# Mutating a minibinder against a Methylopila TonB C-terminal domain-containing protein

Target sequence: MRLVRRLALGLAALSLLASPATAAGPGWAKCSGDVVNTGGAPEPTRRDIEKYHRTIVGMIMMHMRPPGGAYLIRGRGRTVVRFTLDRTGKLLRAEVAETSGSASFDREAVKIVRRASDWFPAMPAGYPCAQKSFSQPISFSQRRTPVF

Starting binder, 63 residues: MKIKEKYIFELEYDGKKIIMKIYLKDDTWYGNVADADDEEPFDDDYSFPVDKKLAKGFIKYYQ

Predicted complex (target, then binder):
């Protein structure tokens, strides 16, 4: 009998913008910045990490359309934005990592991340690093989809 | 503890199918995002609060 189901490995595709599941070794791999005193909090579980990443992605996606995101983006485009958060969810920096080929699209992609960042949650309590960087594709298509 | 309004959208994002759920509970709007192939895409533990204006704008755009 096969235990592995469909996206048990691939379901991270939505939340794996920066492949955090494979990068999450003991103690979340080496910090790219300072290590903090977690006060003895246990390391985040895989579920804690997934919840955090789904929230980050979901919040960015919500800001792509209303009230200004979708209004300002027309046609099709894809920009990768690299951004860094502190432990409280505060945006420290955001920049274009991969251009769409359109300066106006790239600028709007950064603005989307910046607006969404007002709603980012704090990192899981046991996360040992003072900050974390992400790479998020900002992808827009004018394709309509069915709704319930 | 009642859900008053609930909307479910299937979207394509970056070549992948996702499901977005947006609902009103106890005067707070929530969002939830999952892979369309997720076994439990609507686990409320993964829900996050969203601004009312943002939620209503999203629903209006995709409805």
């Amino acid at each position: 009998m096969r235990l592995v189901r469909r996206l048990a490995l691939g379901l991270a595709a939505l939340s794996l913008l920066a492949s955090p599941a494979t990068a999450a070794g003991p103690g979340w791999a080496k910090c790219s910045g300072d290590v903090v005193n977690t006060g003895g909090a246990p390391e985040p579980t895989r579920r804690d990490i997934e919840k955090y990443h789904r929230t980050i992605v979901g919040m960015i996606m919500m800001h792509m359309r209303p009230p200004g995101g979708a209004y300002l983006i027309r046609g099709r485009g894809r920009t990768v934005v690299r951004f860094t958060l502190d432990r409280t969810g505060k945006l420290l920096r955001a920049e274009v990592a991969e251009t769409s080929g359109s300066a106006s699209f790239d600028r709007e992609a950064v603005k989307i991340v910046r607006r969404a960042s007002d709603w980012f949650p704090a990192m899981p309590a046991g996360y040992p690093c003072a900050q974390k960087s992400f790479s998020q594709p900002i992808s827009f298509s004018q394709r309509r989809t069915p709704v319930f | 503890m009642k859900i008053k309004e609930k909307y479910i959208f299937e979207l394509e994002y970056d070549g992948k199918k996702i499901i977005m759920k947006i609902y009103l509970k106890d005067d707070t709007w929530y969002g939830n995002v999952a892979d369309a192939d997720d076994e439990e895409p609507f686990d409320d533990d993964y829900s996050f609060p969203v601004d009312k204006k943002l939620a209503k704008g999203f629903i209006k755009y995709y409805q």

The site on this TonB C-terminal domain-containing protein centres on a helical stretch running from charged residues (Arg47, Glu50, Lys51, Arg54) to a greasy patch (Gly58, Met59, Met61, Met62). The target's Arg65, Arg78, Trp119 and the strand around Pro137 lie nearby. The binder meets the charged end with an acidic loop, and the patch with nonpolar side chains from its strands, loop and helix.

All structures and outcomes here are computed, not measured, and real binding may differ. Each candidate is made from, and compared with, the template, meaning the best design so far.

## 1. I8E

Weaker or stronger: the modelled binding with I8E?

Prediction: Neither. Position 8, in the binder's first strand, has no lasting contact with the target as isoleucine or as glutamate. The binder shifts in the model, but the new charge finds no partner. The starting design remains the template.

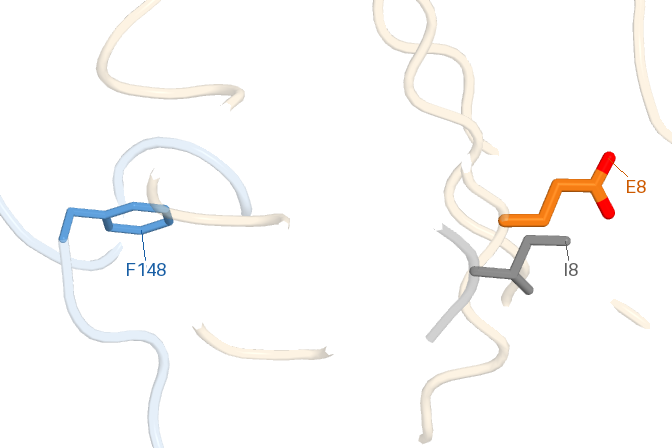
I8E near the target's Phe148, with the old side chain gray, the new one orange and target residues blue. The close-ups each come from a single predicted structure, whose polar contacts are dashed; the description keeps to bonds found in a majority of the models.

## 2. Y61F

How is the computed favourability of binding affected by Y61F?

Prediction: It is essentially unaffected. Tyr61, in the binder's helix, lies against the target's Arg65, and phenylalanine does the same, which suggests that the ring is enough for this contact. The binder's neighbouring Tyr62 loses its hydrogen bond to Arg65 at no evident cost. The template keeps Tyr61.

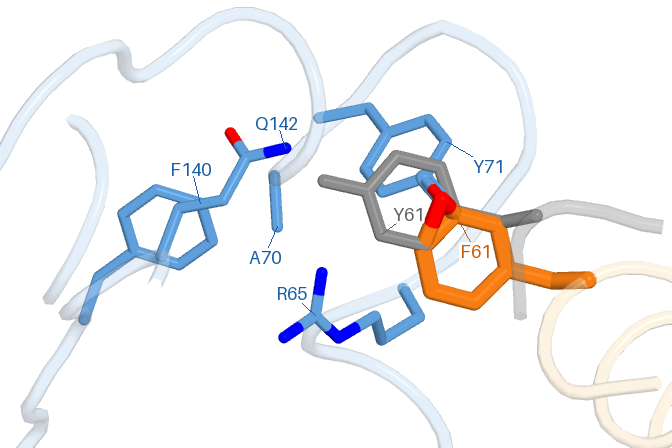
Y61F with the target's Arg65, Ala70, Tyr71, Phe140 and Gln142.

## 3. K16Q

Does the K16Q candidate lose predicted affinity for the target?

Prediction: No, affinity is preserved. Neither lysine nor glutamine at this second-strand position engages the target steadily. As the binder resettles, its Asp45 loses a salt bridge to the target's Arg47 and its Tyr46 loses a hydrogen bond to Glu50, so these links appear dispensable. The mutation is not kept.

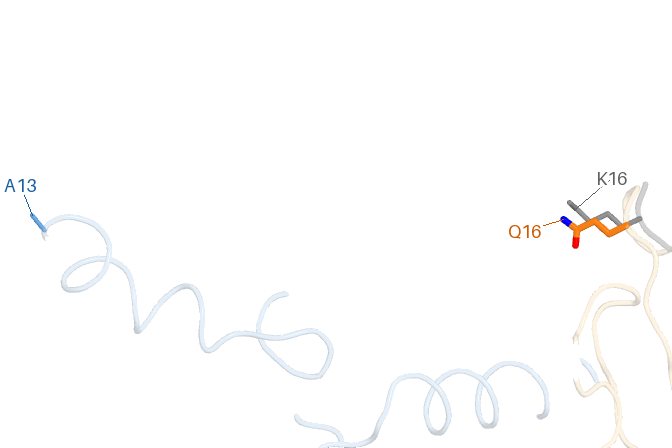
K16Q near the target's Ala13.

## 4. I8L and V50M

Does modelled binding get worse or better with I8L and V50M together?

Prediction: Worse, most likely. In the template, the binder's Ile8 makes no steady contact, while its loop residue Val50 nestles against the target's Met59 and Met62. The candidate cannot be placed reliably, so its contacts are unknown. A long methionine may fit poorly where compact valine sits, but the two mutations are not tested apart. Both are dropped.

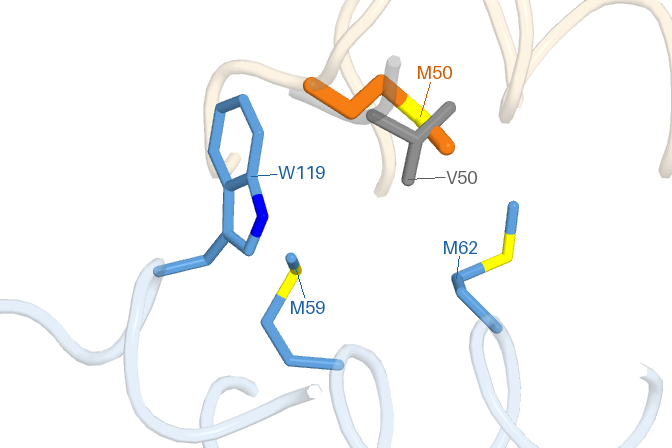
V50M with the target's Met59, Met62 and Trp119.

## 5. D37F

True or false: compared with the template, D37F changes predicted binding very little.

Prediction: True. The binder's loop residue Asp37 only grazes the target's Arg6, and phenylalanine finds no surface to rest on. Elsewhere the binder gains hydrogen bonds from Tyr13 to the target's Gln136 and from the Tyr61 backbone to Arg144, while its Asp43 loses a salt bridge to Arg47. The template stands.

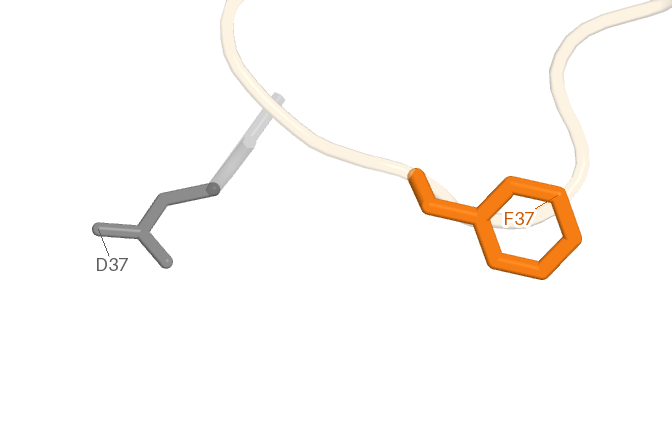
D37F, with the old binder laid onto the new pose and no target residue close enough to draw.

## 6. K16M and V50P

Weaker or stronger: the modelled binding with K16M and V50P?

Prediction: Much weaker. The template's Lys16 has no steady partner, whereas its Val50 touches the target's Met59 and Met62. Again the model yields no trustworthy arrangement. Proline restricts the backbone and could distort the loop facing those methionines. Since position 16 tolerates glutamine, position 50 is the likelier cause, though this is an inference. Neither mutation is kept.

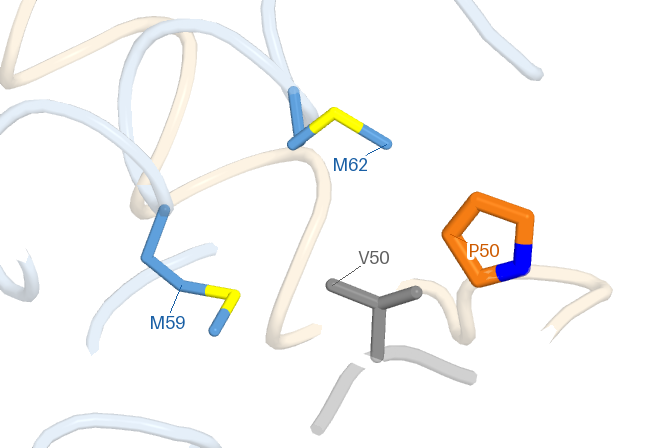
V50P, with the candidate laid onto the template's pose, beside the target's Met59 and Met62.

## 7. E10D

How does E10D affect the computed favourability of binding?

Prediction: It stays about level. The mutation shortens an acidic side chain in the binder's first strand, and neither version holds on to the target. The binder's Tyr62 lets go of the target's Arg65, another hint that this contact matters little. Glu10 stays.

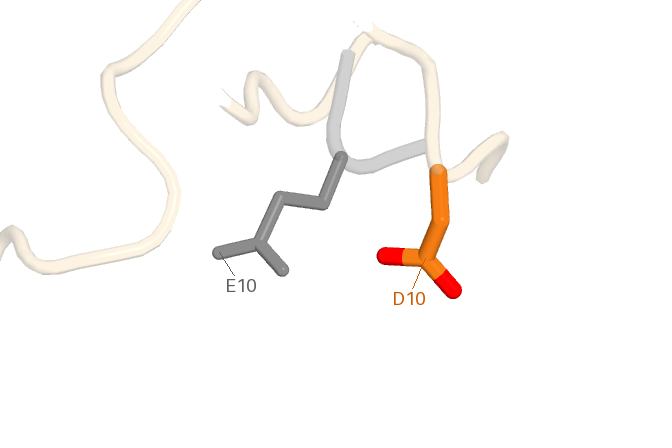
E10D, with no target residue close enough to draw.

## 8. D38Q

Does the D38Q candidate lose predicted affinity?

Prediction: No, affinity holds. The binder's loop residue Asp38 forms a salt bridge with the target's Arg54 but also sits near the like-charged Glu50. Neutral glutamine merely brushes Arg54. Removing an attraction and a repulsion together may explain the even result. The template keeps Asp38.

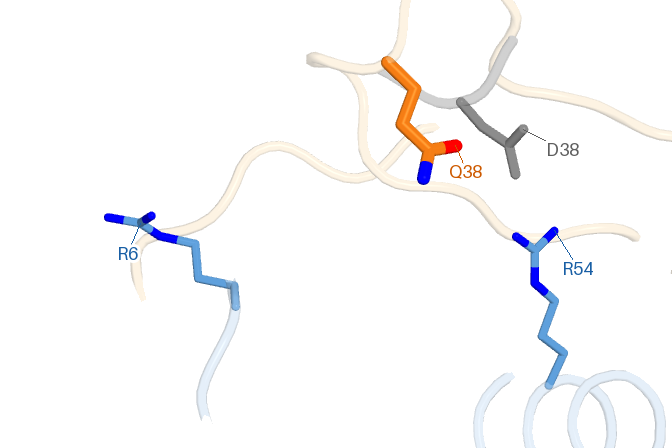
D38Q with the target's Arg6 and Arg54.

## 9. K16L and F58I

Is binding expected to get worse or better with K16L and F58I?

Prediction: Most likely neither. The binder's Leu16 reaches the target's Arg6, where lysine had no steady contact. In the binder's helix, Phe58 touches the target's Met62 and Arg65, while the smaller isoleucine retains only Met62. The binder also loses the contacts of Tyr62 with Arg65 and of Tyr46 with Glu50. Gains and losses may cancel, or all may be minor. The template is unchanged.

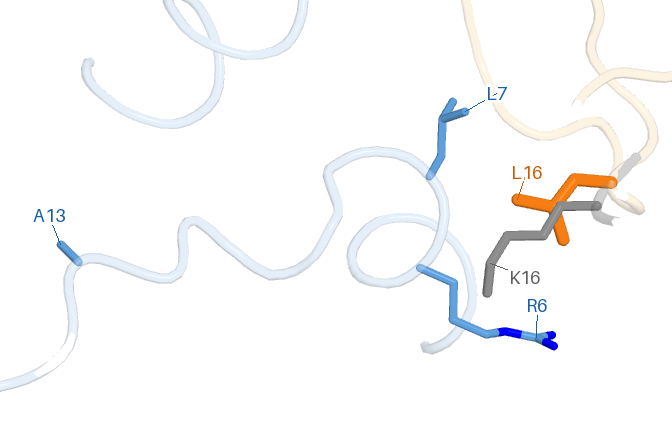
K16L with the target's Arg6, Leu7 and Ala13.

## 10. M20F and D35P

True or false: compared with the template, M20F and D35P together change predicted binding very little.

Prediction: False; binding improves. In the binder's second strand, Met20 touches only the target's Met62, whereas phenylalanine spreads across Gly58, Met61 and Met62. Glycine has no side chain, so it leaves room on the helix for a flat ring, and methionines make good partners for aromatics.

In the third strand, Asp35 skims the target's Leu7 and proline skims Arg54. The binder's Tyr61 also gains a hydrogen bond to Arg65. The contacts point toward Phe20, but neither mutation is tested alone. Both enter the new template.

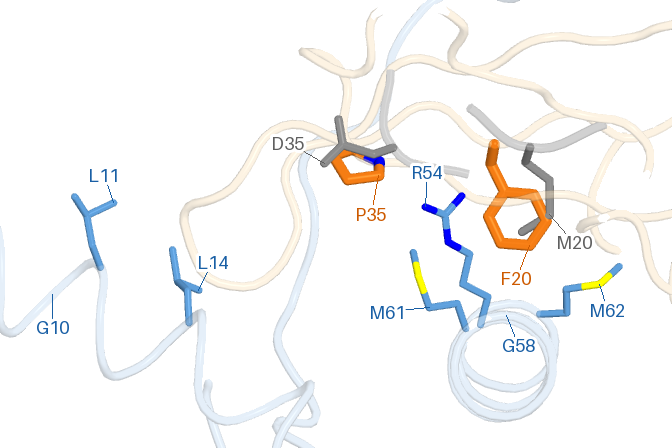
M20F and D35P with the target's Gly10, Leu11, Leu14, Arg54, Gly58, Met61 and Met62.

## 11. I18V

Weaker or stronger: the modelled binding with I18V?

Prediction: Stronger. Ile18, in the binder's second strand, rests on the target's Met61, while the shorter valine only grazes Met61 and Leu16. The binder moves and loses hydrogen bonds from its Val33 backbone to the target's Arg54 and from its Tyr61 to Arg65. These contacts do not explain the gain, although a smaller neighbour might let Phe20 settle more comfortably. Val18 joins the template.

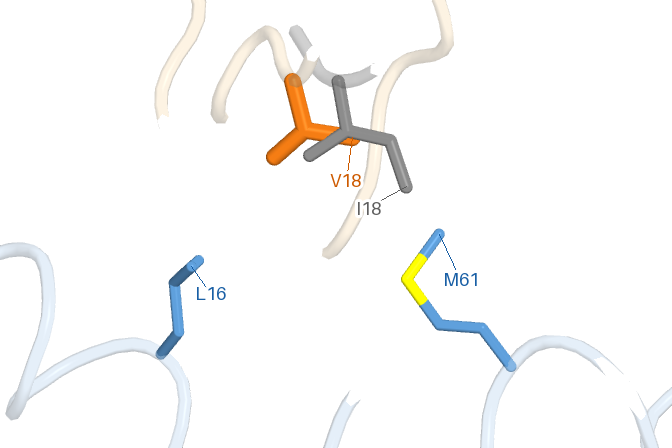
I18V with the target's Leu16 and Met61.

## 12. M1G

How is the computed favourability of binding affected by M1G?

Prediction: It goes up. The binder's first residue has no steady target contact before or after. A hydrogen bond appears between the binder's Tyr61 backbone and the target's Arg144, but it also appears with D37F without benefit, so the cause is unclear. Gly1 is carried forward.

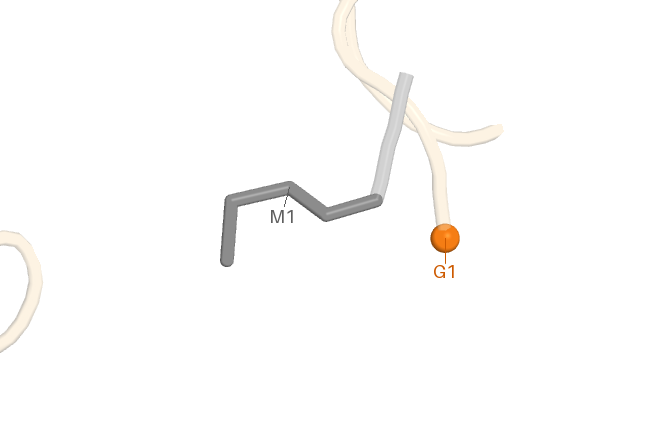
M1G, with no target residue close enough to draw.

## 13. D51T

Does the D51T candidate lose predicted affinity for the target?

Prediction: No, affinity is retained. The binder's loop residue Asp51 leans on the target's Trp119, and so does threonine, suggesting that this contact needs no charge. The binder's Tyr61 loses its backbone hydrogen bond to Arg144 with little effect. Asp51 remains.

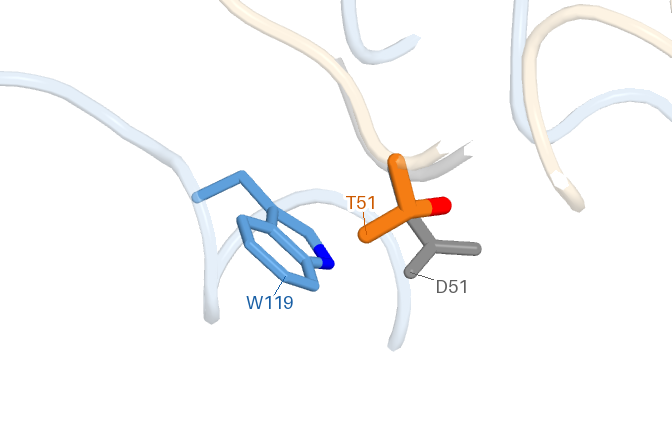
D51T beside the target's Trp119, with the old binder laid onto the new pose.

## 14. G31A and E39D

Does modelled binding get worse or better with G31A and E39D?

Prediction: Probably neither. Alanine adds a methyl group to the binder's third strand and reaches the target's Met62, which Gly31 does not. Loop position 39 has no steady partner as either acid, and the binder's Tyr62 slips off the target's Arg144. The extra contact with Met62 brings no net gain in this pairing, and neither mutation is adopted.

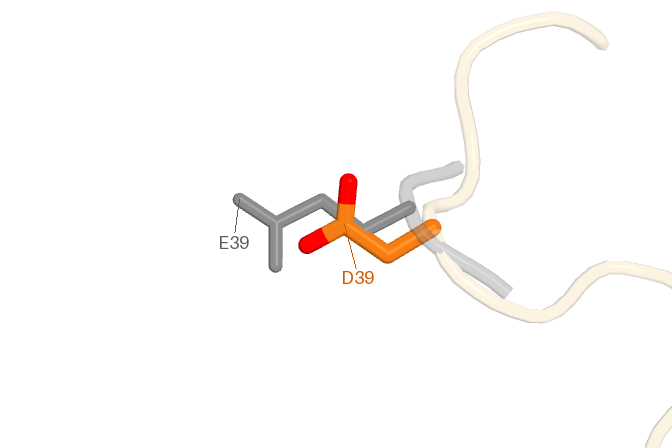
E39D, with the old binder laid onto the new pose and no target residue close enough to draw.

## 15. K6E

True or false: compared with the template, K6E changes predicted binding very little.

Prediction: True. Lys6, in the binder's first strand, has no lasting target contact, and glutamate only brushes the target's Met1. The charge reversal probably matters little because it lies outside the main interface. The binder's Tyr61 regains its hydrogen bond to Arg65, but the template keeps its place.

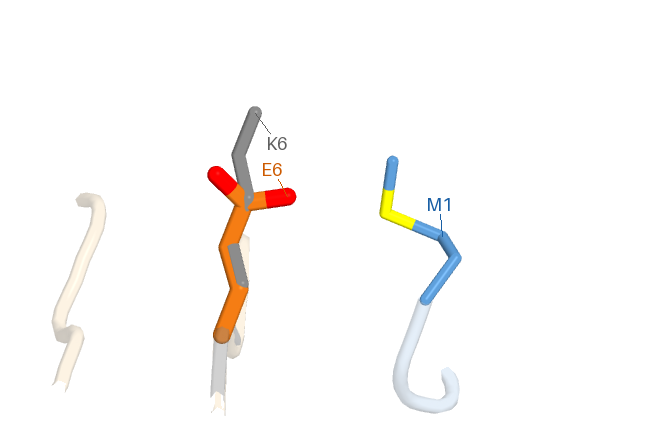
K6E near the target's Met1, with the old binder laid onto the new pose.

## 16. I22V

Weaker or stronger: the modelled binding with I22V?

Prediction: Neither. Ile22, in the binder's second strand, presses on the target's Met62, and valine, one carbon shorter, hardly reaches it. The binder's Phe20, Phe48 and Phe58 may cover that methionine well enough to compensate. Ile22 is retained.

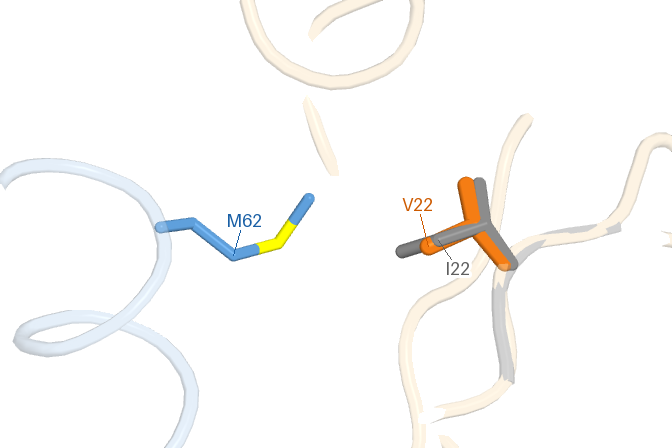
I22V beside the target's Met62, with the old binder laid onto the new pose.

## 17. V33Q

How does V33Q affect the computed favourability of binding?

Prediction: It goes down. Val33, in the binder's third strand, sits against the target's Arg54. Glutamine instead hydrogen-bonds to that residue's backbone and touches Val57, while the binder shifts and its Tyr61 and Tyr62 lose their contacts with Arg144. A longer, polar side chain may suit this spot on the helix poorly, since one hydrogen bond need not repay the cost of taking an amide out of water. Val33 stays.

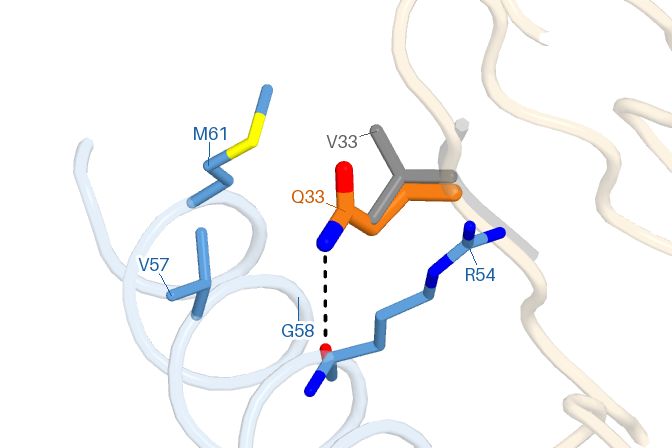
V33Q with the target's Arg54, Val57, Gly58 and Met61.

## 18. D51Q

Does the D51Q candidate lose predicted affinity?

Prediction: No, affinity is about the same. Like aspartate and threonine, glutamine at this binder loop position lies against the target's Trp119, so the contact seems tolerant of both length and charge. The binder's Tyr61 forms its hydrogen bond to Arg65 again, without clear benefit. The mutation is not kept.

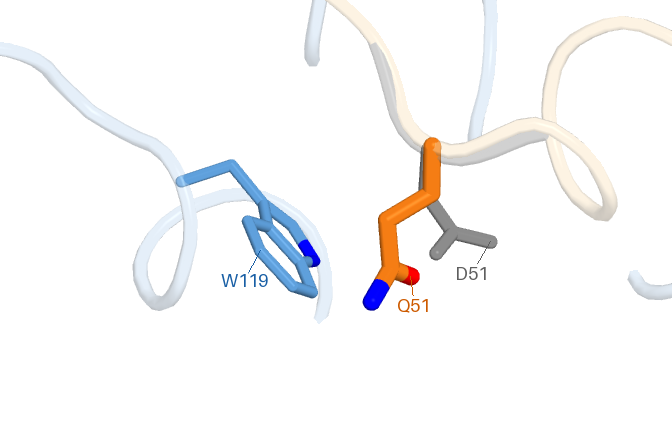
D51Q beside the target's Trp119, with the old binder laid onto the new pose.

## What this target wants

The best design is candidate 12, which carries M1G, I18V, M20F and D35P. It has a confidently modelled interface and is predicted to bind far better than the starting binder.

Final sequence: GKIKEKYIFELEYDGKKVIFKIYLKDDTWYGNVAPADDEEPFDDDYSFPVDKKLAKGFIKYYQ

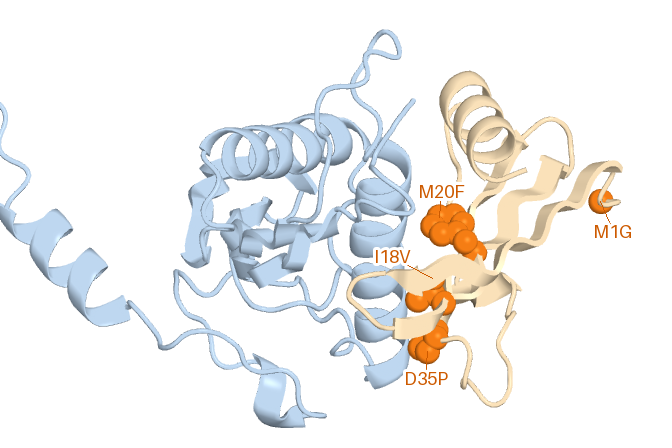
The whole final complex, with the target pale blue, the binder pale orange and side chains that differ from the start as orange spheres.

The predictions favour nonpolar cover over the target's Gly58, Met59, Met61 and Met62. The binder's Phe20 and Phe48 supply flat rings there, supported by Ile22, Val50, Leu54 and Phe58, although smaller nonpolar residues are tolerated at 22 and, alongside K16L, at 58. Phe20 gains only in company with Pro35. Valine is preferred to isoleucine at 18, and Gly1 helps for no clear reason.

Around this core, the binder's Tyr13 reaches the target's Met61 and Pro137, its Tyr46 lies along the charged end of the helix, and its acidic Asp14, Asp38, Asp43 and Asp45 pair with Arg78, Arg54 and Arg47. Of these positions only 38 is mutated, and it accepts a neutral residue. Binder position 51 accepts each polar side chain tried, and 61 needs no hydroxyl.

The predictions favour keeping compact valines at binder positions 33 and 50. They argue against glutamine at 33 and, less directly, against methionine or proline at 50. They give little reason to chase single hydrogen bonds to the target's Arg65 or Arg144, which come and go without tracking the outcome.